Redesigning a minibinder against an Fe-S protein

The target is an Fe-S protein: MPDQIIKTPCVGLCSTVFGDRVCRGCKRFHHEIVNWNSYGEAEKRAVWLRLEQLLVQVMTAKLEVFDADKLRWQLTQRKIRFVANQSEYCWAYQLIARGARVITNVEAYGFVLLPEFRCWTLPDLRDAIDREFFLLSDAHYERYIAPSFLRDALGA

The starting minibinder is: HRRRLFSIEELRRALDKLRRRIEEAQEASEGGSSDDLRRAAHIFASYYHILQFMAKQAGDNSELREEIEELRRRAFELMQEARRRAAAQ

Predicted starting complex, target first:
Amino acid sequence: MPDQIIKTPCVGLCSTVFGDRVCRGCKRFHHEIVNWNSYGEAEKRAVWLRLEQLLVQVMTAKLEVFDADKLRWQLTQRKIRFVANQSEYCWAYQLIARGARVITNVEAYGFVLLPEFRCWTLPDLRDAIDREFFLLSDAHYERYIAPSFLRDALGA
Amino acid sequence: HRRRLFSIEELRRALDKLRRRIEEAQEASEGGSSDDLRRAAHIFASYYHILQFMAKQAGDNSELREEIEELRRRAFELMQEARRRAAAQ
């Protein structure tokens, strides 16, 4: 598919104002939010790819998308914004994030919760996914981003 | 993870460099516009995060860890002050 104009991942509240290194909304790192408008295409794509990869890791531990076309159709019918060229697991996240209070039958949306989570309410699942996405993003910063900054500072 | 990726000598060099960079950002923000203050706040926040990582890397070296934590606290205070000053304009 042809690439779209690369938009910012965050359209909501940013939590990094108080020293958080990960935005609680979009899960970008603080420096990525600050520098977004100065980033070129490669940098913006790398940010989007990381966010997708981490979110898919969280989502596949909670649910299985068995009908991606149905999921896409449901998002469109409910006018829920989603990124079309991302994984269907990111689409499922958008549906849960925006519709957790009103969804009564997840199979009608093309996915099923893994057995461990079938007794969970969707609002509780939404909150767990968001917390885990935040924690995974923070762990990524600690493992890969912080060391890279420090090596750059040392001139290596 | 508690793996040591940086030597004590590397951490001390980084600490000296970050202290200088914080001082430079603080000086650059004196009398600055709201935009200058917001830029300084971003620099202080970035260094706050890196210093947190450095403190973990210092491990059992309590003297170095205390020095790193002192600068980390200063970076946080400077960030908050810059944000307050930017909002006051």

None of these binders has been made or tested; structures and outcomes alike are computed predictions.

1. The binder swaps are Lys17 to Asn in helix 1 and His42 to Asp in helix 2. Lys17 hydrogen-bonds to the backbone of target Ala153, while His42 bonds to target His30 and rests against it and Val34. The pair likely favors complex formation and becomes the incumbent, the best design so far. Asn17 bonds to the target backbone at Ala153 and Leu154 and meets Ala156, while Asp42 keeps only Val34. Binder Leu18 and Ile50 gain contact with target Ala153 and Leu150, respectively. A short amide may suit the exposed backbone at this helix end, though neither swap is tried alone.

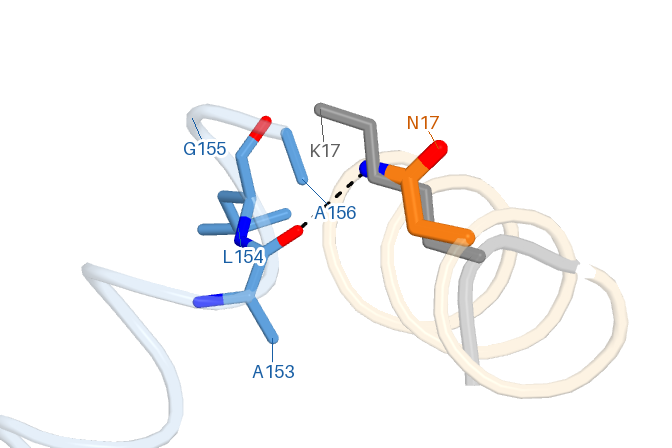
Lys17 to Asn beside target Ala153, Leu154 and Ala156, with the old side chain gray, the new one orange and target residues blue. Only one of the repeated predictions is pictured each time, with dashes for its possible hydrogen bonds; the text goes by what most predictions agree on, which may be fewer bonds.

2. This trial evaluates Arg2 to Pro in the opening loop and Arg13 to Gln in helix 1. Arg2 has no lasting partner, and Arg13 lies against target Leu154. The variant is predicted to bind about as tightly as the incumbent, which stays. Pro2 grazes target Glu142 and Gln13 retains Leu154, suggesting that this contact needs no positive charge.

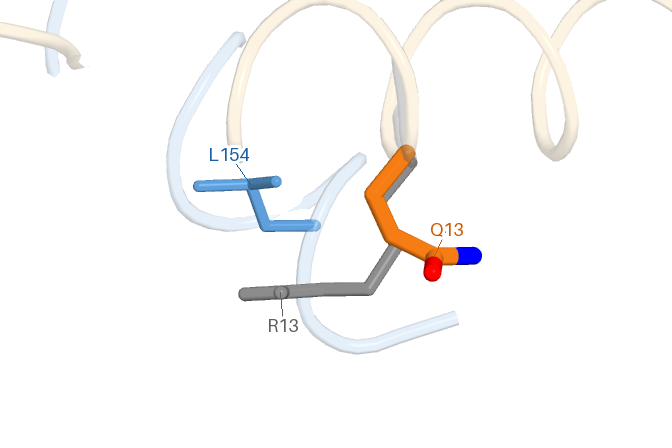
Arg13 to Gln beside target Leu154.

3. Leu18 to Ile in helix 1 accompanies Ile50 to Trp in helix 2. Leu18 touches target Ala153, and Ile50 sits against target Phe149 and Leu150. With both in place, predicted engagement is far worse than the incumbent's. No reliable binding arrangement emerges. The bulky indole may overfill a close hydrophobic fit, although the altered branching at position 18 could contribute.

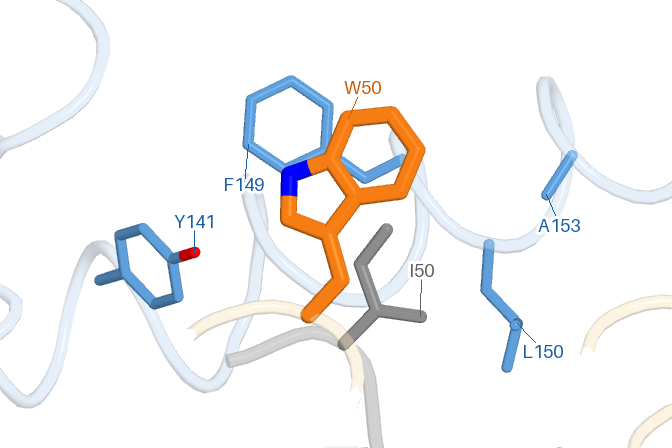
Ile50 to Trp among target Tyr141, Phe149, Leu150 and Ala153.

4. Phe6 to Trp in the loop is paired with Phe53 to Val in helix 2. Both rings touch target Pro147 and Leu150; Phe6 also reaches target Arg151 and Leu154, and Phe53 target Glu142 and Ala146. Under these swaps, predicted affinity falls steeply, and the binder cannot be placed with confidence. Enlarging one side chain while shrinking the other plausibly spoils their shared cover of this helix face.

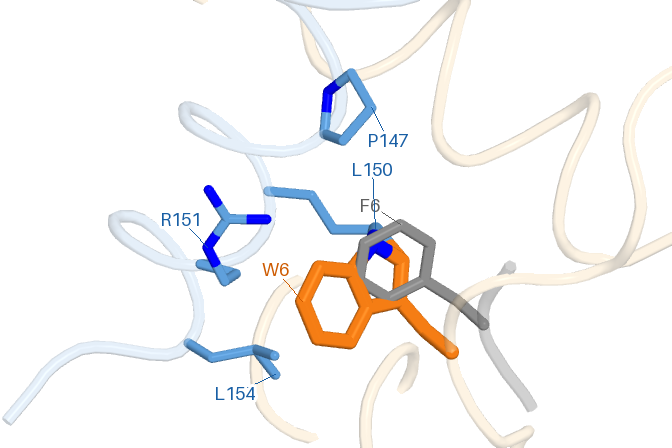
Phe6 to Trp beside target Pro147, Leu150, Arg151 and Leu154.

5. The swaps are Arg21 to Tyr in helix 1 and Lys56 to Glu in helix 2. Binder Arg21 skims target Asp152, Ala153 and Ala156, while Lys56 forms a salt bridge with target Glu142, near the target's own Arg21. When both are applied, binding should weaken greatly. The complex has no dependable geometry. Charge reversal probably turns attraction to Glu142 into repulsion, but the tyrosine may share responsibility.

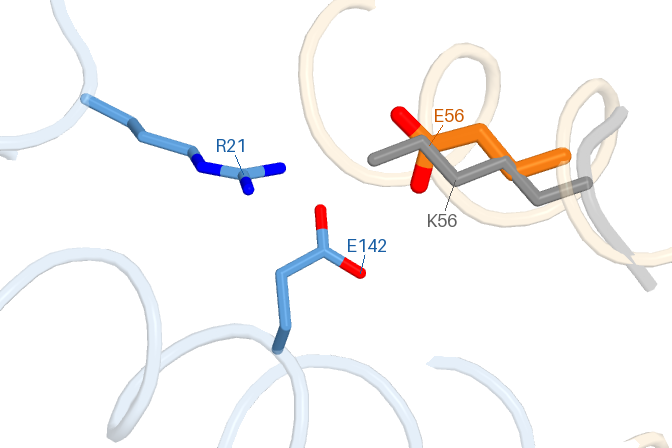
Lys56 to Glu near target Arg21 and Glu142.

6. Arg3 to Phe and Phe6 to Leu both alter the loop. Arg3 makes no persistent contact, whereas Phe6 spans target Pro147, Leu150, Arg151 and Leu154. This sequence is predicted to bind far more loosely than the incumbent, and its position on the target is uncertain. Leucine may lack the breadth to replace the ring, though the effect of Phe3 cannot be separated.

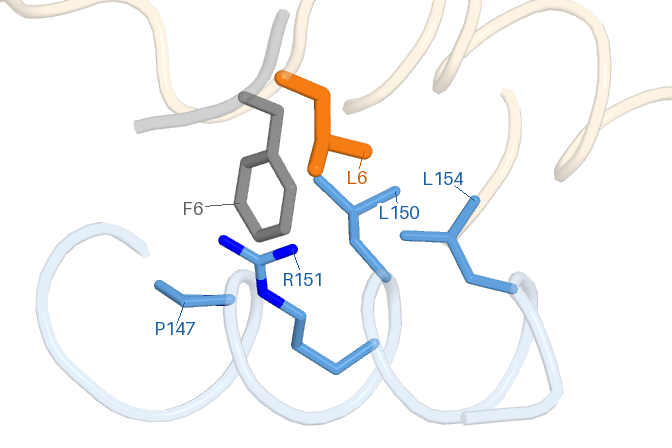
Phe6 to Leu beside target Pro147, Leu150, Arg151 and Leu154.

7. Arg3 to Ser changes the unengaged loop position, and Ala14 to Leu changes a helix 1 residue touching target Leu154. Together they likely disfavor complex formation. Ser3 stays unengaged, Leu14 reaches target Leu150, Ala153 and Leu154, and the backbone of binder Leu5 gains a hydrogen bond to target Arg151. However, binder Leu18 and Arg83 lose their packing against target Ala153 and Val17, respectively. The larger side chain may wedge the binder out of position.

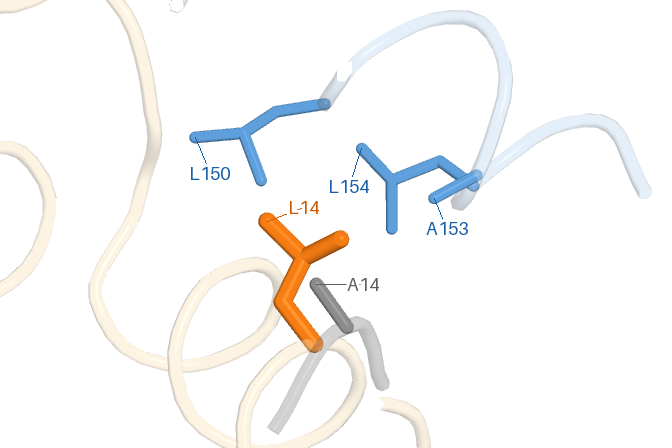
Ala14 to Leu beside target Leu150, Ala153 and Leu154.

8. Under evaluation are His49 to Asn in helix 2 and Arg85 to Glu in helix 3. His49 hydrogen-bonds to the backbone of target Gly19 and leans on target Arg21 and His30; Arg85 has no stable partner. The result is predicted to be a much looser binder than the incumbent, with no trustworthy placement. Asparagine may be unable to supply the ring's reach and packing, although the charge reversal could also matter.

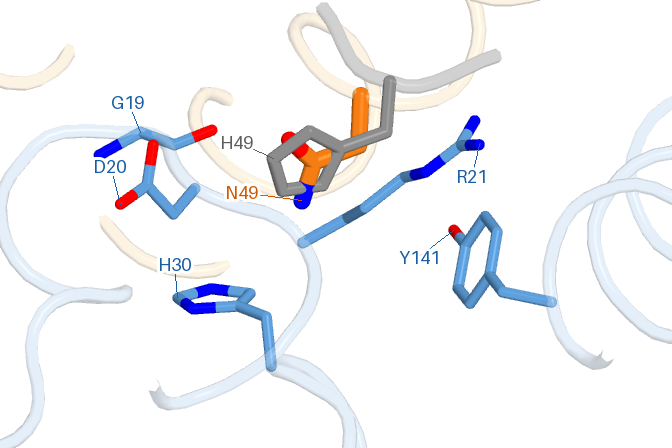
His49 to Asn near target Gly19, Arg21 and His30.

9. Leu18 to Ile is combined with Phe53 to Tyr. Leu18 touches target Ala153, and Phe53 covers target Glu142, Ala146, Pro147 and Leu150. With these in place, the target should be engaged about as well as by the incumbent, which is retained. Both new residues keep those partners, although binder His49 loses its bond to target Gly19. This tolerance of Ile18 points to Trp50 as the likelier problem in trial 3.

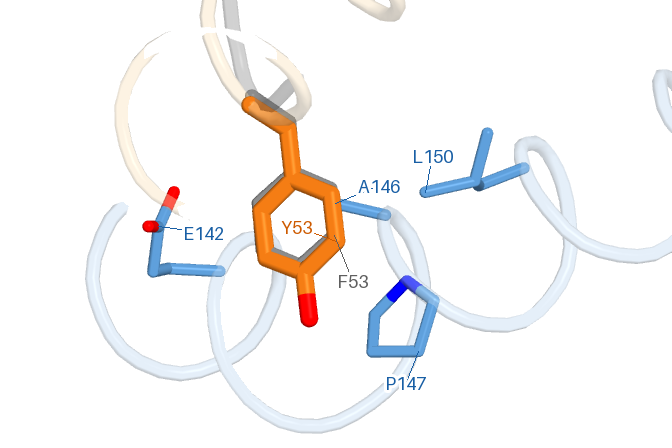
Phe53 to Tyr beside target Glu142, Ala146, Pro147 and Leu150.

10. Phe76 to Leu and Met79 to Gln alter helix 3, where Phe76 brushes target Phe18 and Gly19 and Met79 brushes target Val17. Under this pair, computed affinity goes down. Leu76 settles against Phe18, but Gln79 finds no lasting partner. Binder His49 and Arg83 lose backbone bonds to target Gly19 and Val17, and Ile50 leaves target Leu150. These peripheral side chains may help position the others.

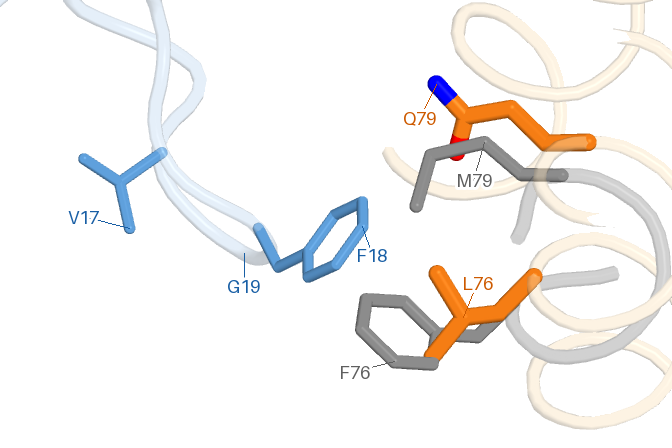
Phe76 to Leu and Met79 to Gln near target Val17, Phe18 and Gly19.

11. Leu18 to Tyr in helix 1 and Met54 to Phe in helix 2 replace residues lying against target Ala153 and Leu150, respectively. When they are applied, contact with the target should weaken sharply. No convincing complex is obtained, perhaps because rigid aromatic rings cannot fit spaces that suit aliphatic chains.

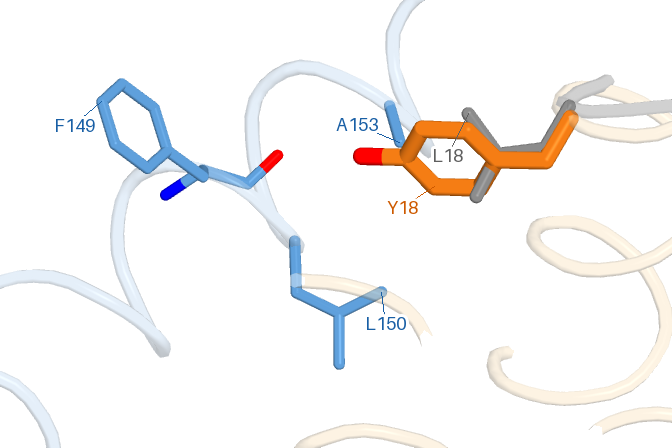
Leu18 to Tyr, overlaid on the incumbent's pose, near target Phe149, Leu150 and Ala153.

12. Phe53 to Tyr is combined with Ala55 to Arg in helix 2. Phe53 covers target Glu142, Ala146, Pro147 and Leu150, while Ala55 makes no sustained contact. This sequence is predicted to bind more tightly and becomes the incumbent. Tyr53 keeps the same partners and Arg55 gains none, so these contacts do not explain the gain. Tyr53 brings no clear benefit in trial 9, but its different companion there prevents crediting Arg55 alone.

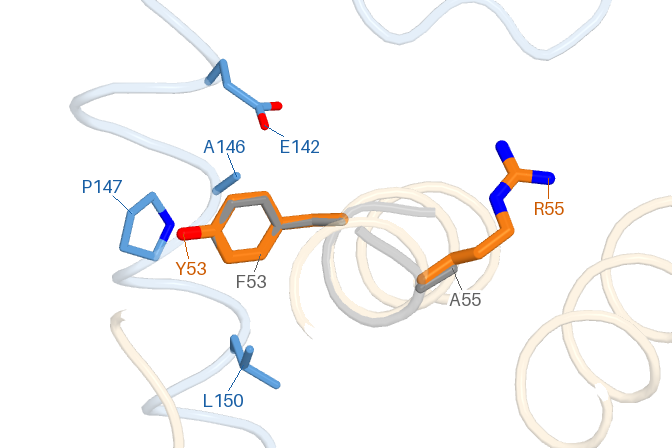
Phe53 to Tyr and Ala55 to Arg, with target Glu142, Ala146, Pro147 and Leu150.

13. The swaps are Arg21 to Met and Met79 to Ala. In the new incumbent, binder Arg21 hydrogen-bonds to the backbone of target Asp152, and Met79 rests on target Gly19. The pair likely disfavors complex formation. Neither replacement holds a contact, and binder His49 loses its bond to Gly19. A plausible reason is that methionine lacks a side-chain hydrogen-bond donor and alanine lacks reach.

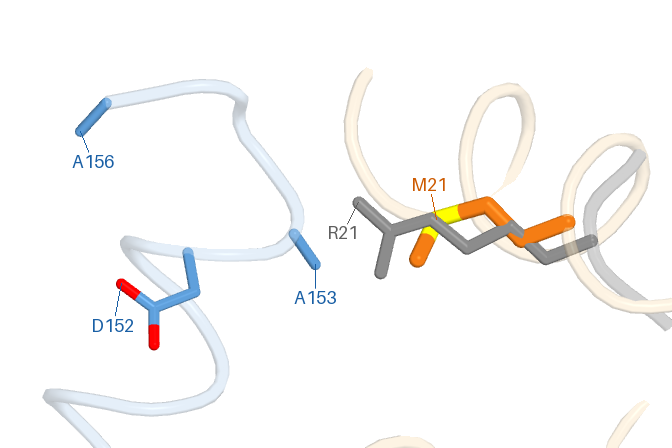
Arg21 to Met near target Asp152, Ala153 and Ala156.

14. This trial evaluates Ala45 to Phe in helix 2 and Arg83 to Leu in helix 3. Ala45 just reaches target His30, while Arg83 lies against target Val17 and bonds to its backbone. The variant is expected to be a looser binder than the incumbent. Phe45 meets target Thr16, Gly19 and His30, but Leu83 disengages. Binder His49 leaves His30 and trades its Gly19 bond for simple packing. The added hydrophobic contact apparently cannot repay the lost hydrogen bonds.

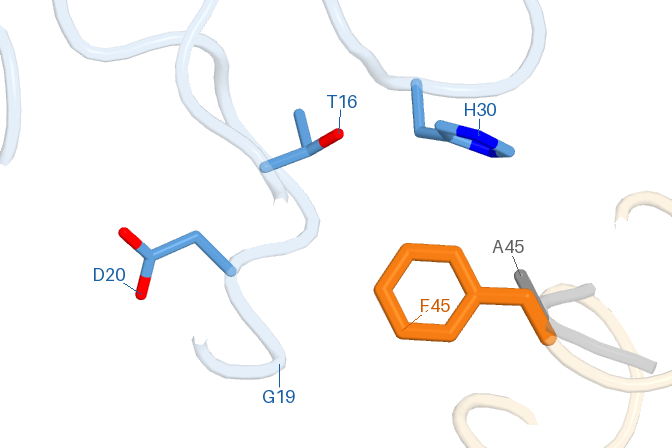
Ala45 to Phe among target Thr16, Gly19, Asp20 and His30.

15. Phe6 to Gln in the loop accompanies Glu10 to Asp in helix 1. Both old residues touch target Leu154, and Phe6 also covers target Pro147, Leu150 and Arg151. With these swaps in place, predicted engagement is worse than the incumbent's. Asp10 retains Leu154, but Gln6 keeps only Leu150, and binder Leu5 and Ile50 lose Pro147 and Leu150, respectively. A polar amide probably covers this largely nonpolar patch poorly.

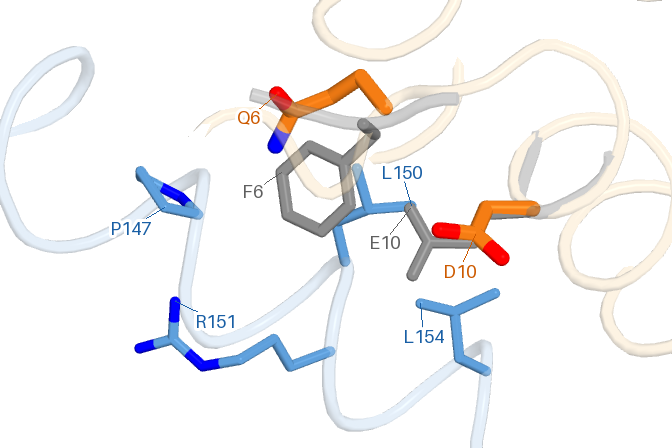
Phe6 to Gln and Glu10 to Asp beside target Pro147, Leu150, Arg151 and Leu154.

16. Arg21 to Val and Met79 to Ser replace the binder residues that bond to target Asp152 and touch target Gly19. Under these swaps, predicted affinity drops greatly, leaving no well-defined complex. Both replacements are probably too short to reach their partners, although the contacts do not show why the loss exceeds that in trial 13.

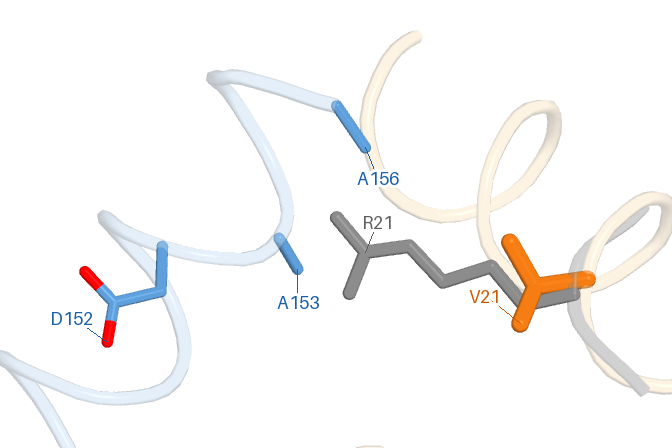
Arg21 to Val, overlaid on the incumbent's pose, near target Asp152, Ala153 and Ala156.

17. Glu10 to Tyr is paired with Ala45 to Arg. Glu10 lies against target Leu154, and Ala45 grazes target His30. This sequence is predicted to bind far more loosely than the incumbent. Tyr10 touches target Leu150 and Leu154, and Arg45 hydrogen-bonds to target His30 and the Ser15 backbone. Yet binder Phe6 and Arg13 lose Leu154, and Asp42 loses target Val34. The larger residues may gain their contacts by displacing more useful ones.

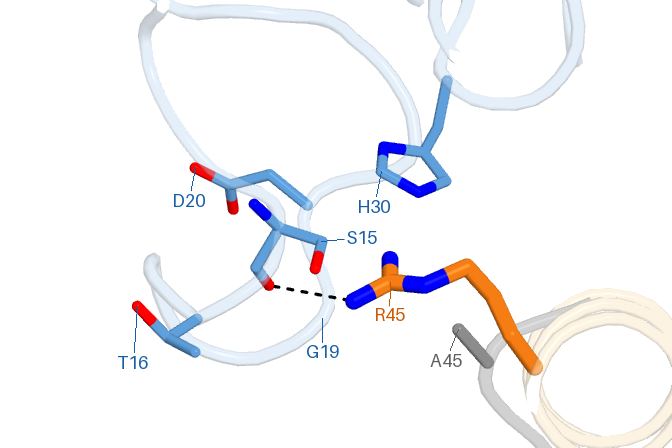
Ala45 to Arg near target Ser15, Thr16, Gly19 and His30.

The best design overall comes from trial 12. It carries Lys17 to Asn, His42 to Asp, Phe53 to Tyr and Ala55 to Arg, and is predicted to bind better than the starting design, with a confidently modelled interface.

Its sequence is: HRRRLFSIEELRRALDNLRRRIEEAQEASEGGSSDDLRRAADIFASYYHILQYMRKQAGDNSELREEIEELRRRAFELMQEARRRAAAQ

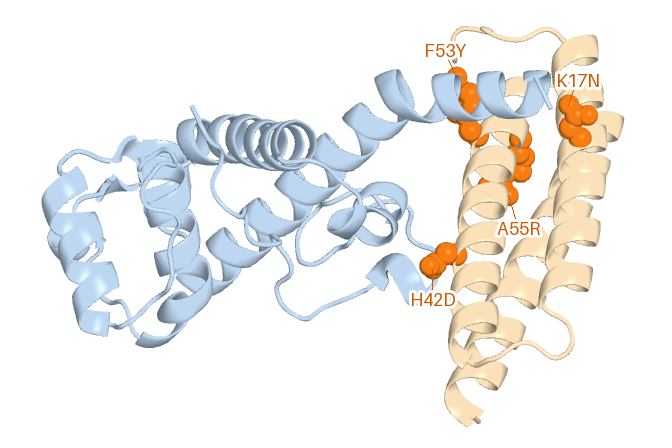
The final complex, with the target pale blue, the binder pale orange and side chains that differ from the start as orange spheres.

The predictions favor close hydrophobic cover of the target's helical face at Pro147, Phe149, Leu150, Ala153 and Leu154. On the binder, this means phenylalanine at 6, phenylalanine or tyrosine at 53, a small residue at 14, and medium aliphatic chains at 18, 50 and 54.

Around that core, they favor side chains that hydrogen-bond to the target's backbone: binder Asn17 and Arg21 along target Asp152 to Leu154, His49 at target Gly19, and Arg83 at target Val17. Binder Lys56 supplies a salt bridge to target Glu142, and Met79 provides reach toward Gly19. Binder Asp42 and Arg55 belong to favored pairs, but their individual value is unresolved.

The predictions disfavor designs that add bulk at binder positions 14 or 45, put rings at 18, 50 or 54, shorten 21 or 79, reverse the charge at 56, or give up backbone hydrogen bonds. Because the swaps come in pairs, each preference remains an inference. Across the trials, additional contacts are not favored when they come at the expense of the existing fit.